Student: An exposed phenylalanine sits beside a tyrosine on a helix of our target, high mobility group B protein 2 from the obscura subgroup.

The target sequence is: MIHSRAINPYFVFLDQFRDNLKKRNIQNIKPTVVAKMCGQKWREMSKAQKSVYIKKAKENRDSRDSAGKFE

The starting minibinder is: SKEFLREILRKLEEFLENPGLVDDFIEFLEENGYDLDYDDLDIIDYISAAIVMYKEAIEEGDEEAKENALDALEEMRERLERLLA

Backbone model:
């Protein structure tokens, strides 16, 4: 399951990407290096693969809107 | 520290007014990243991800990715303003 609370699909993907690196004991990498690695993977992904992160971001946004917060 | 977050906000605002500063902003993040308390780490990660996406979008002529990156950066600008208020 995706545990990100981000309301932006790419940030949802980044949160999972970072979590996977941590599970593999890959840590202490500069944010810009992680961003390059993550961005390369994101651009390789199909629309179907991206859709799970788009859906999660929408779910998170809808949840924040119900609590009276805006993006 | 809040001082670092204020500096990030200034750099972000400068970029949003003049996107030609993309490399300056990235260099700033690389020279000044880390050793913040853990509460600020996701802010750095998200801004880094969005600014790198912007740069790559410009290089490839990907207008959708460019617009998504700018939206994400504006989201982070708003988040920083609330945090620093």
């Amino acid at each position: 399951m995706i545990h990100s609370r981000a309301i932006n699909p790419y940030f949802v993907f980044l949160d999972q990407f970072r979590d996977n690196l941590k599970k593999r004991n890959i840590q202490n990498i500069k944010p810009t290096v992680v961003a390059k690695m993550c961005g390369q993977k994101w651009r390789e992904m199909s629309k179907a693969q991206k859709s799970v992160y788009i859906k999660k971001a929408k779910e998170n946004r809808d949840s924040r809107d119900s609590a009276g917060k805006f993006e | 520290s809040k001082e670092f977050l204020r500096e990030i906000l200034r750099k972000l605002e400068e970029f949003l007014e003049n996107p030609g500063l993309v490399d300056d902003f990235i260099e700033f993040l690389e020279e000044n990243g880390y050793d913040l308390d853990y509460d600020d780490l996701d802010i750095i990660d998200y801004i880094s991800a969005a600014i790198v996406m912007y740069k790559e979008a410009i290089e490839e002529g990907d207008e959708e990715a460019k617009e998504n990156a700018l939206d994400a950066l504006e989201e982070m600008r708003e988040r920083l303003e609330r945090l620093l208020a």

How do they meet?

Tutor: The binder's third helix lies across that pair, target Phe11 and Tyr10, with its fourth helix also touching Phe11. All structures and binding outcomes here are computed predictions, not measurements.

Student: What happens with binder Glu60 to Ser, in the third helix?

Tutor: Predicted affinity is about the same. Serine gives up the salt bridge to target Arg43, perhaps cheaply because binder Glu56 also pairs with that arginine. The starting sequence remains the working design.

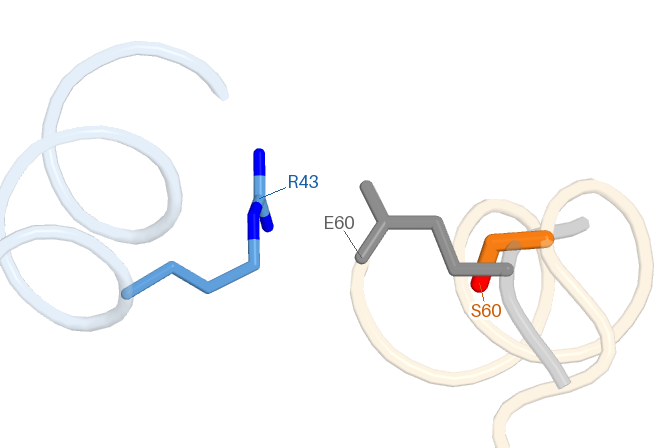
Binder Glu60 to Ser near target Arg43, with the old side chain gray, the new one orange and the target blue. In every panel, a dashed line is a polar contact in that particular model; the text counts only contacts that most of the models share.

Student: And Ile44 to Leu and Glu60 to Gln in that helix, with Glu78 to Gln in the fourth?

Tutor: Predicted binding hardly changes, so none is kept. Leucine rests on target Pro31 as isoleucine does, Gln60 only grazes target Arg43, and position 78 has no lasting contact either way.

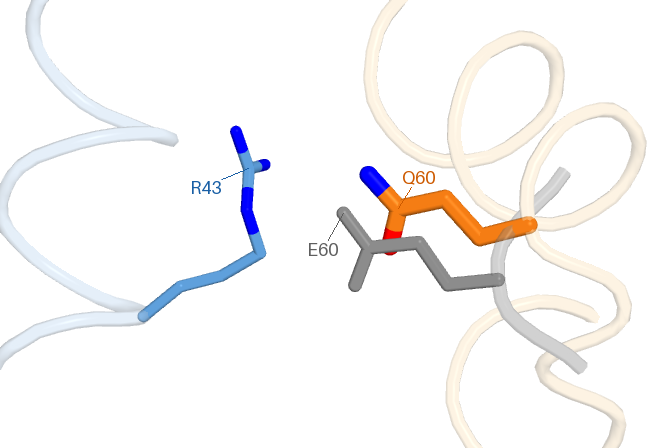
Binder Glu60 to Gln beside target Arg43.

Student: What about Tyr46 to Asn, in the third helix?

Tutor: Predicted affinity is far lower. Tyrosine lies against target Phe11, Leu14 and Asp15, hydrogen bonding to the aspartate. With asparagine, probably too short to cover that surface, the binder cannot be placed reliably.

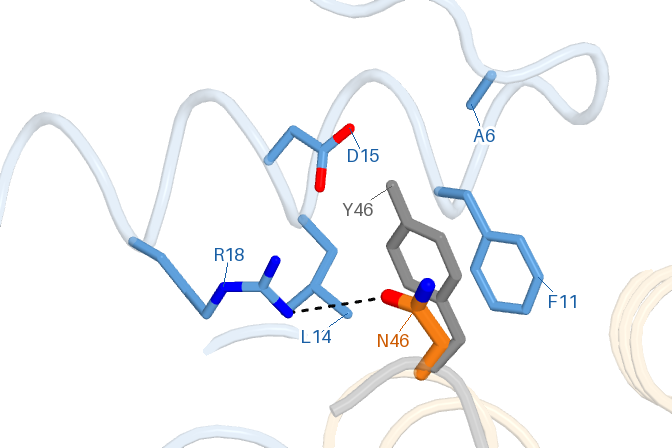
Binder Tyr46 to Asn near target Phe11, Leu14 and Asp15.

Student: And Tyr46 to Ser?

Tutor: Much weaker predicted binding again, with no dependable arrangement of the complex. Serine has a hydroxyl but presumably lacks the reach to replace tyrosine's contacts. The working design keeps Tyr46.

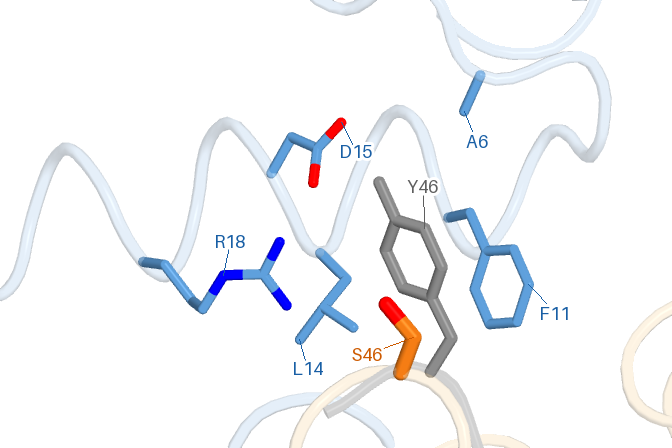
Binder Tyr46 to Ser near target Phe11, Leu14 and Asp15.

Student: How does Ala49 to Arg fare, one turn along?

Tutor: This mutant has far lower predicted affinity and is dropped. Alanine sits against target Tyr10, whereas arginine leaves the binder's placement uncertain. A long, charged side chain probably cannot fit there.

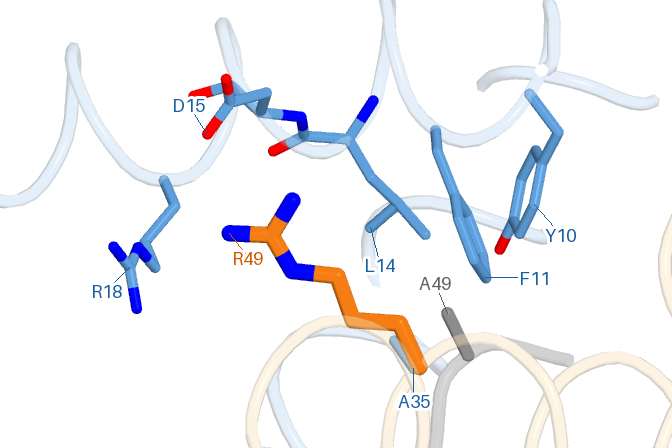
Binder Ala49 to Arg among target Tyr10, Phe11, Leu14 and Ala35.

Student: Suppose Tyr34 to Arg, in a loop, comes with Ala72 to Phe and Glu75 to Pro in the fourth helix?

Tutor: Predicted binding is roughly level, and the working design stands. Phe72 reaches target Asn8 and Tyr10 as well as alanine's partner, Phe11. However, position 34 loses target Pro31, and position 75 loses target Ile7. Gains and losses may cancel.

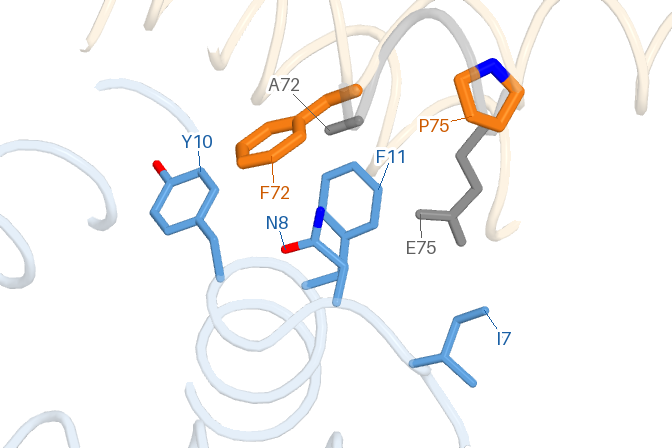
Binder Ala72 to Phe and Glu75 to Pro near target Ile7, Asn8, Tyr10 and Phe11.

Student: What does Gly33 to Glu do in that loop?

Tutor: It raises predicted affinity and joins the working design. Glycine has no stable contact, while glutamate lies against target Lys30, Pro31 and Thr32, hydrogen bonding to the threonine's backbone and side chain. That seems to outweigh binder Glu30 losing its own hydrogen bond to Thr32.

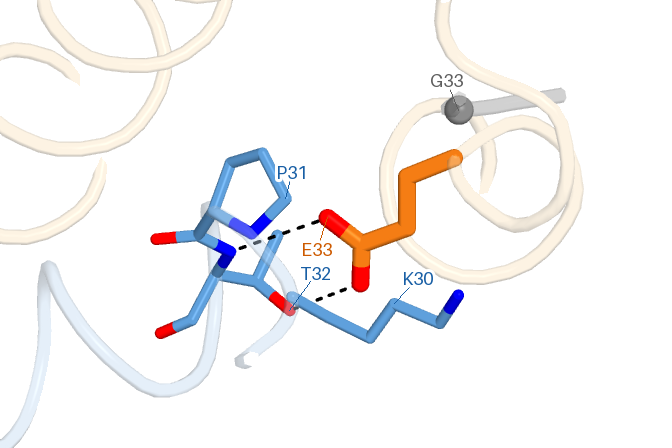
Binder Gly33 to Glu beside target Lys30, Pro31 and Thr32.

Student: And Val52 to Ala, in the third helix?

Tutor: Predicted binding is far weaker, so valine stays. Its branched side chain meets target Ala35 and Lys36, contacts alanine loses. Binder Ser48 also leaves target Pro31 and Thr32, suggesting that valine helps seat the helix.

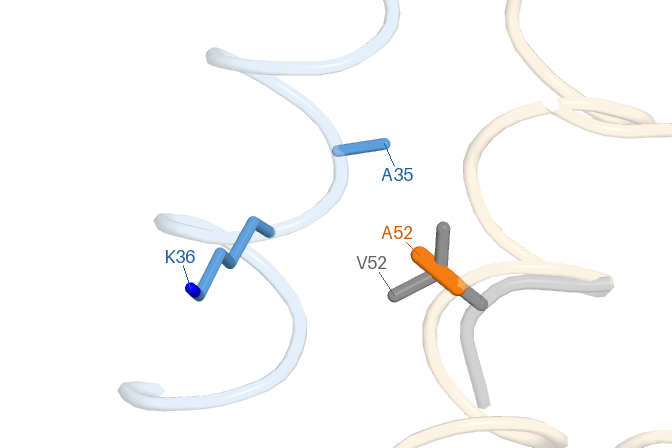
Binder Val52 to Ala opposite target Ala35 and Lys36.

Student: How about Tyr38 to Leu and Glu60 to Gln in the third helix, plus Ala65 to Leu in the fourth?

Tutor: Predicted affinity falls sharply, and all are discarded. Position 38 loses a hydrogen bond to target Asn28, Gln60 still touches target Arg43, and Leu65 newly brushes target Trp42. Since Gln60 is tolerated in an earlier mutant, the other swaps are likelier causes, though neither is isolated.

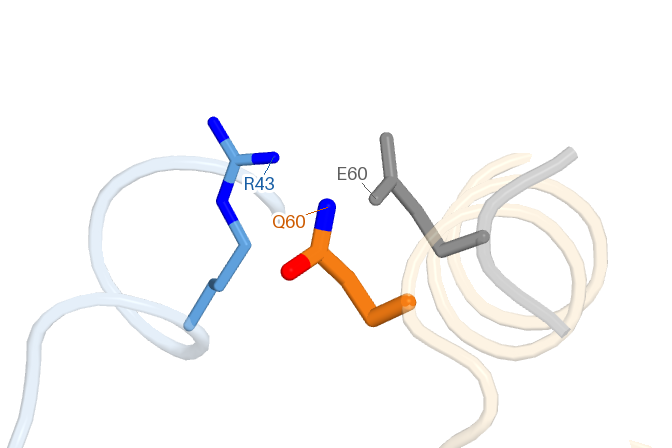
Binder Glu60 to Gln next to target Arg43.

Student: What about Ala65 to Pro alone?

Tutor: There is no real change in predicted binding. Neither residue holds a target contact, which may explain the indifference. Alanine remains.

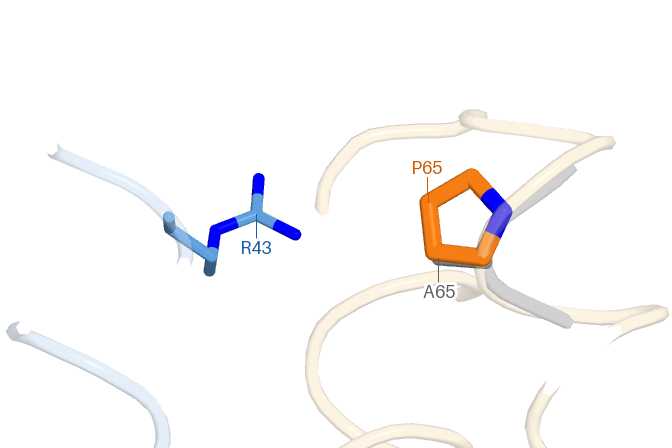
Binder Ala65 to Pro, shown with target Arg43.

Student: And Tyr46 to Lys, in the third helix?

Tutor: Predicted binding is stronger, and the working design takes it. Lysine keeps the contacts with target Phe11 and Leu14, and replaces the hydrogen bond to Asp15 with a salt bridge. Considering asparagine and serine too, this position seems to need a long nonpolar stretch ending in a partner for the aspartate, but no ring.

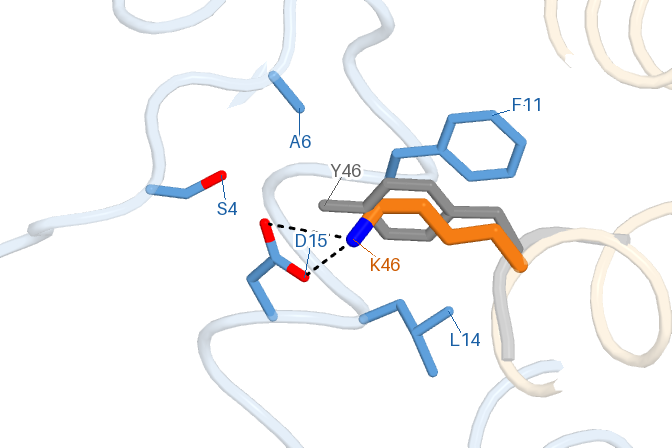
Binder Tyr46 to Lys near target Phe11, Leu14 and Asp15.

Student: Next door, what comes of Asp45 to Met?

Tutor: Lower predicted affinity, so aspartate stays. Methionine touches target Leu14, Arg18, Pro31 and Val34 but forfeits the salt bridge to Arg18. Although binder Asp42 picks up that arginine, binder Ser48 and Val52 lose packing. The extra bulk may shift the helix.

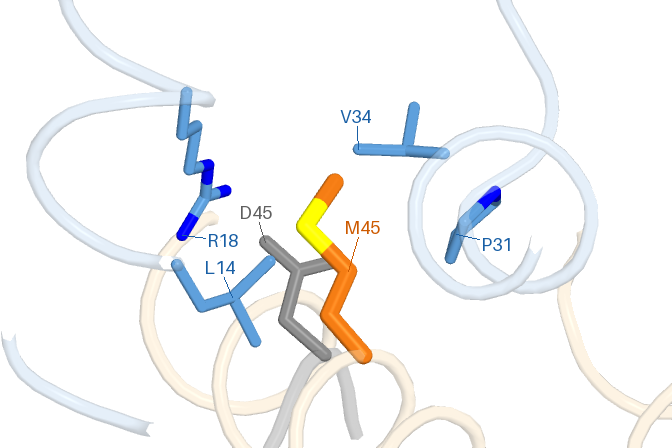
Binder Asp45 to Met among target Leu14, Arg18, Pro31 and Val34.

Student: What if Asp45 to Met comes with Ala65 to Ser and Glu75 to Asp, in the fourth helix?

Tutor: This mutant is also predicted to bind more weakly and is set aside. Methionine makes the same trade, Ser65 finds no steady partner, and position 75 exchanges target Ile7 and Phe11 for a glancing touch on Asn8.

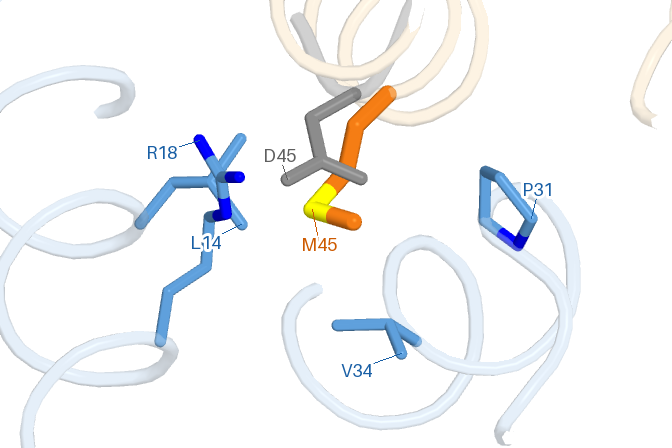
Binder Asp45 to Met in the combined mutant, with target Leu14, Arg18, Pro31 and Val34.

Student: How about Leu36 to Phe in the loop, with Met53 to Trp and Glu60 to Asp in the third helix?

Tutor: Predicted affinity is higher, and all three enter the working design. Each keeps its target partner: Pro31 for Phe36, Tyr10 for Trp53 and Arg43 for Asp60. Binder Glu56 also gains packing against target Gly39 and Arg43. Larger aromatic faces may fit better, but no single swap can take the credit.

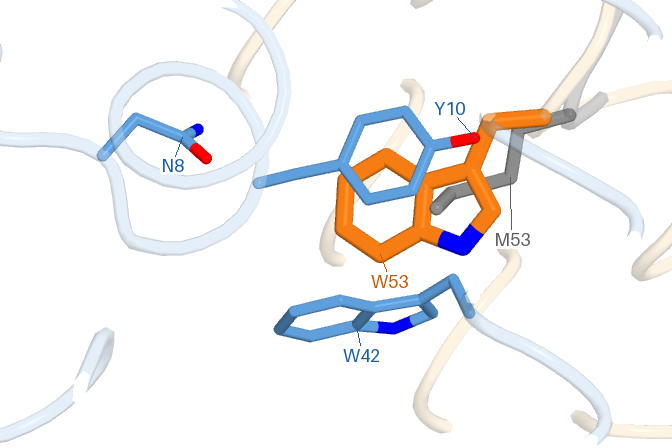
Binder Met53 to Trp near target Asn8, Tyr10 and Trp42.

Student: And Trp53 to Val?

Tutor: Predicted binding weakens greatly, so tryptophan is retained. The mutant has no trustworthy placement. Methionine and tryptophan both reach target Tyr10, and valine is probably too short.

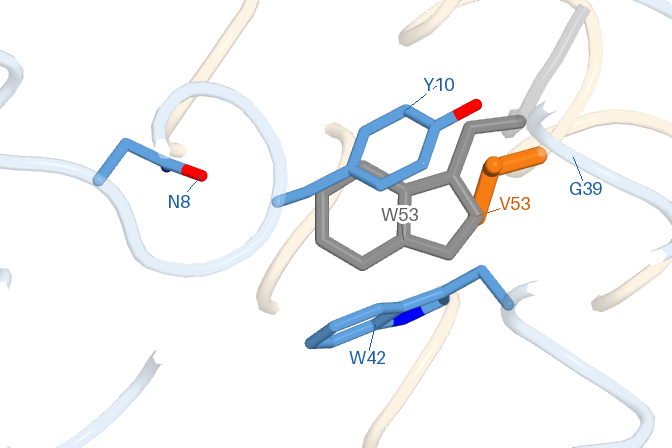
Binder Trp53 to Val near target Tyr10, Gly39 and Trp42.

Student: What about Glu56 to Asp, a turn further on?

Tutor: Predicted affinity holds about steady, and Glu56 stays. Aspartate loses the contact with target Gly39 but preserves the packing and salt bridge with Arg43, so exact length seems unimportant.

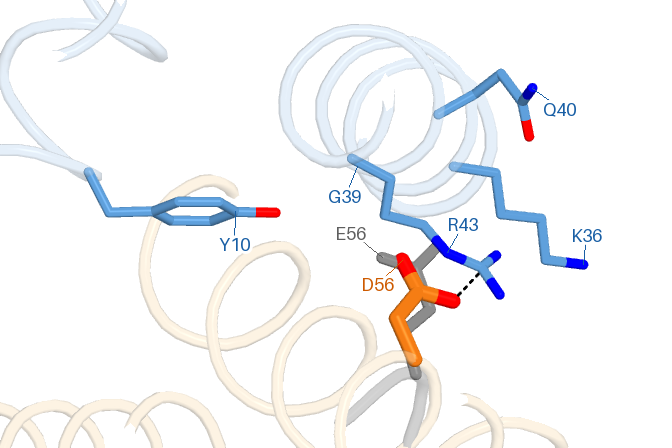
Binder Glu56 to Asp near target Gly39 and Arg43.

Student: Which design comes out best overall?

Tutor: The one carrying Gly33 to Glu, Leu36 to Phe, Tyr46 to Lys, Met53 to Trp and Glu60 to Asp. Its predicted affinity is far higher than the start's, and its interface is modelled with confidence.

Its sequence is: SKEFLREILRKLEEFLENPGLVDDFIEFLEENEYDFDYDDLDIIDKISAAIVWYKEAIEDGDEEAKENALDALEEMRERLERLLA

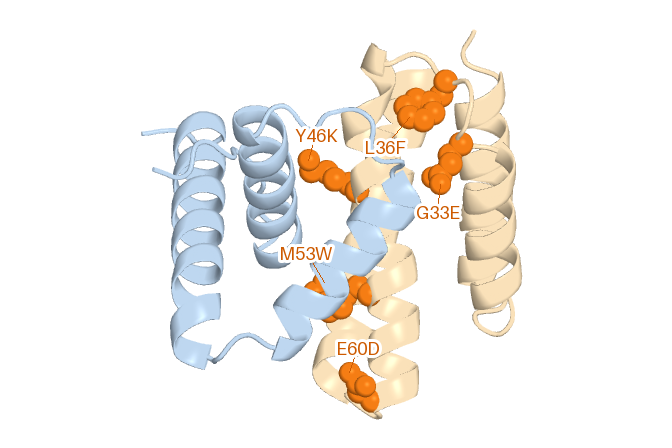
The final complex, with the target pale blue, the binder pale orange and side chains that differ from the start as orange spheres.

Student: So what does this target want from a binder?

Tutor: The predictions favor a closely seated helix. Binder position 46 suits a long side chain that covers target Phe11 and Leu14 and pairs with Asp15, lysine being the best tried. They also favor a small residue at 49, valine's bulk at 52 against target Ala35 and Lys36, and a large hydrophobic residue at 53 against target Tyr10.

Around that core, they favor glutamate at 33 to hydrogen bond with target Thr32, and aspartate at 45 facing target Arg18. Target Pro31 accepts hydrophobic neighbours at binder positions 36 and 44, while either acid at 56 serves target Arg43, and position 60 appears forgiving. They argue against short side chains at 46, 52 or 53, arginine at 49, and methionine at 45, even though it touches more of the target.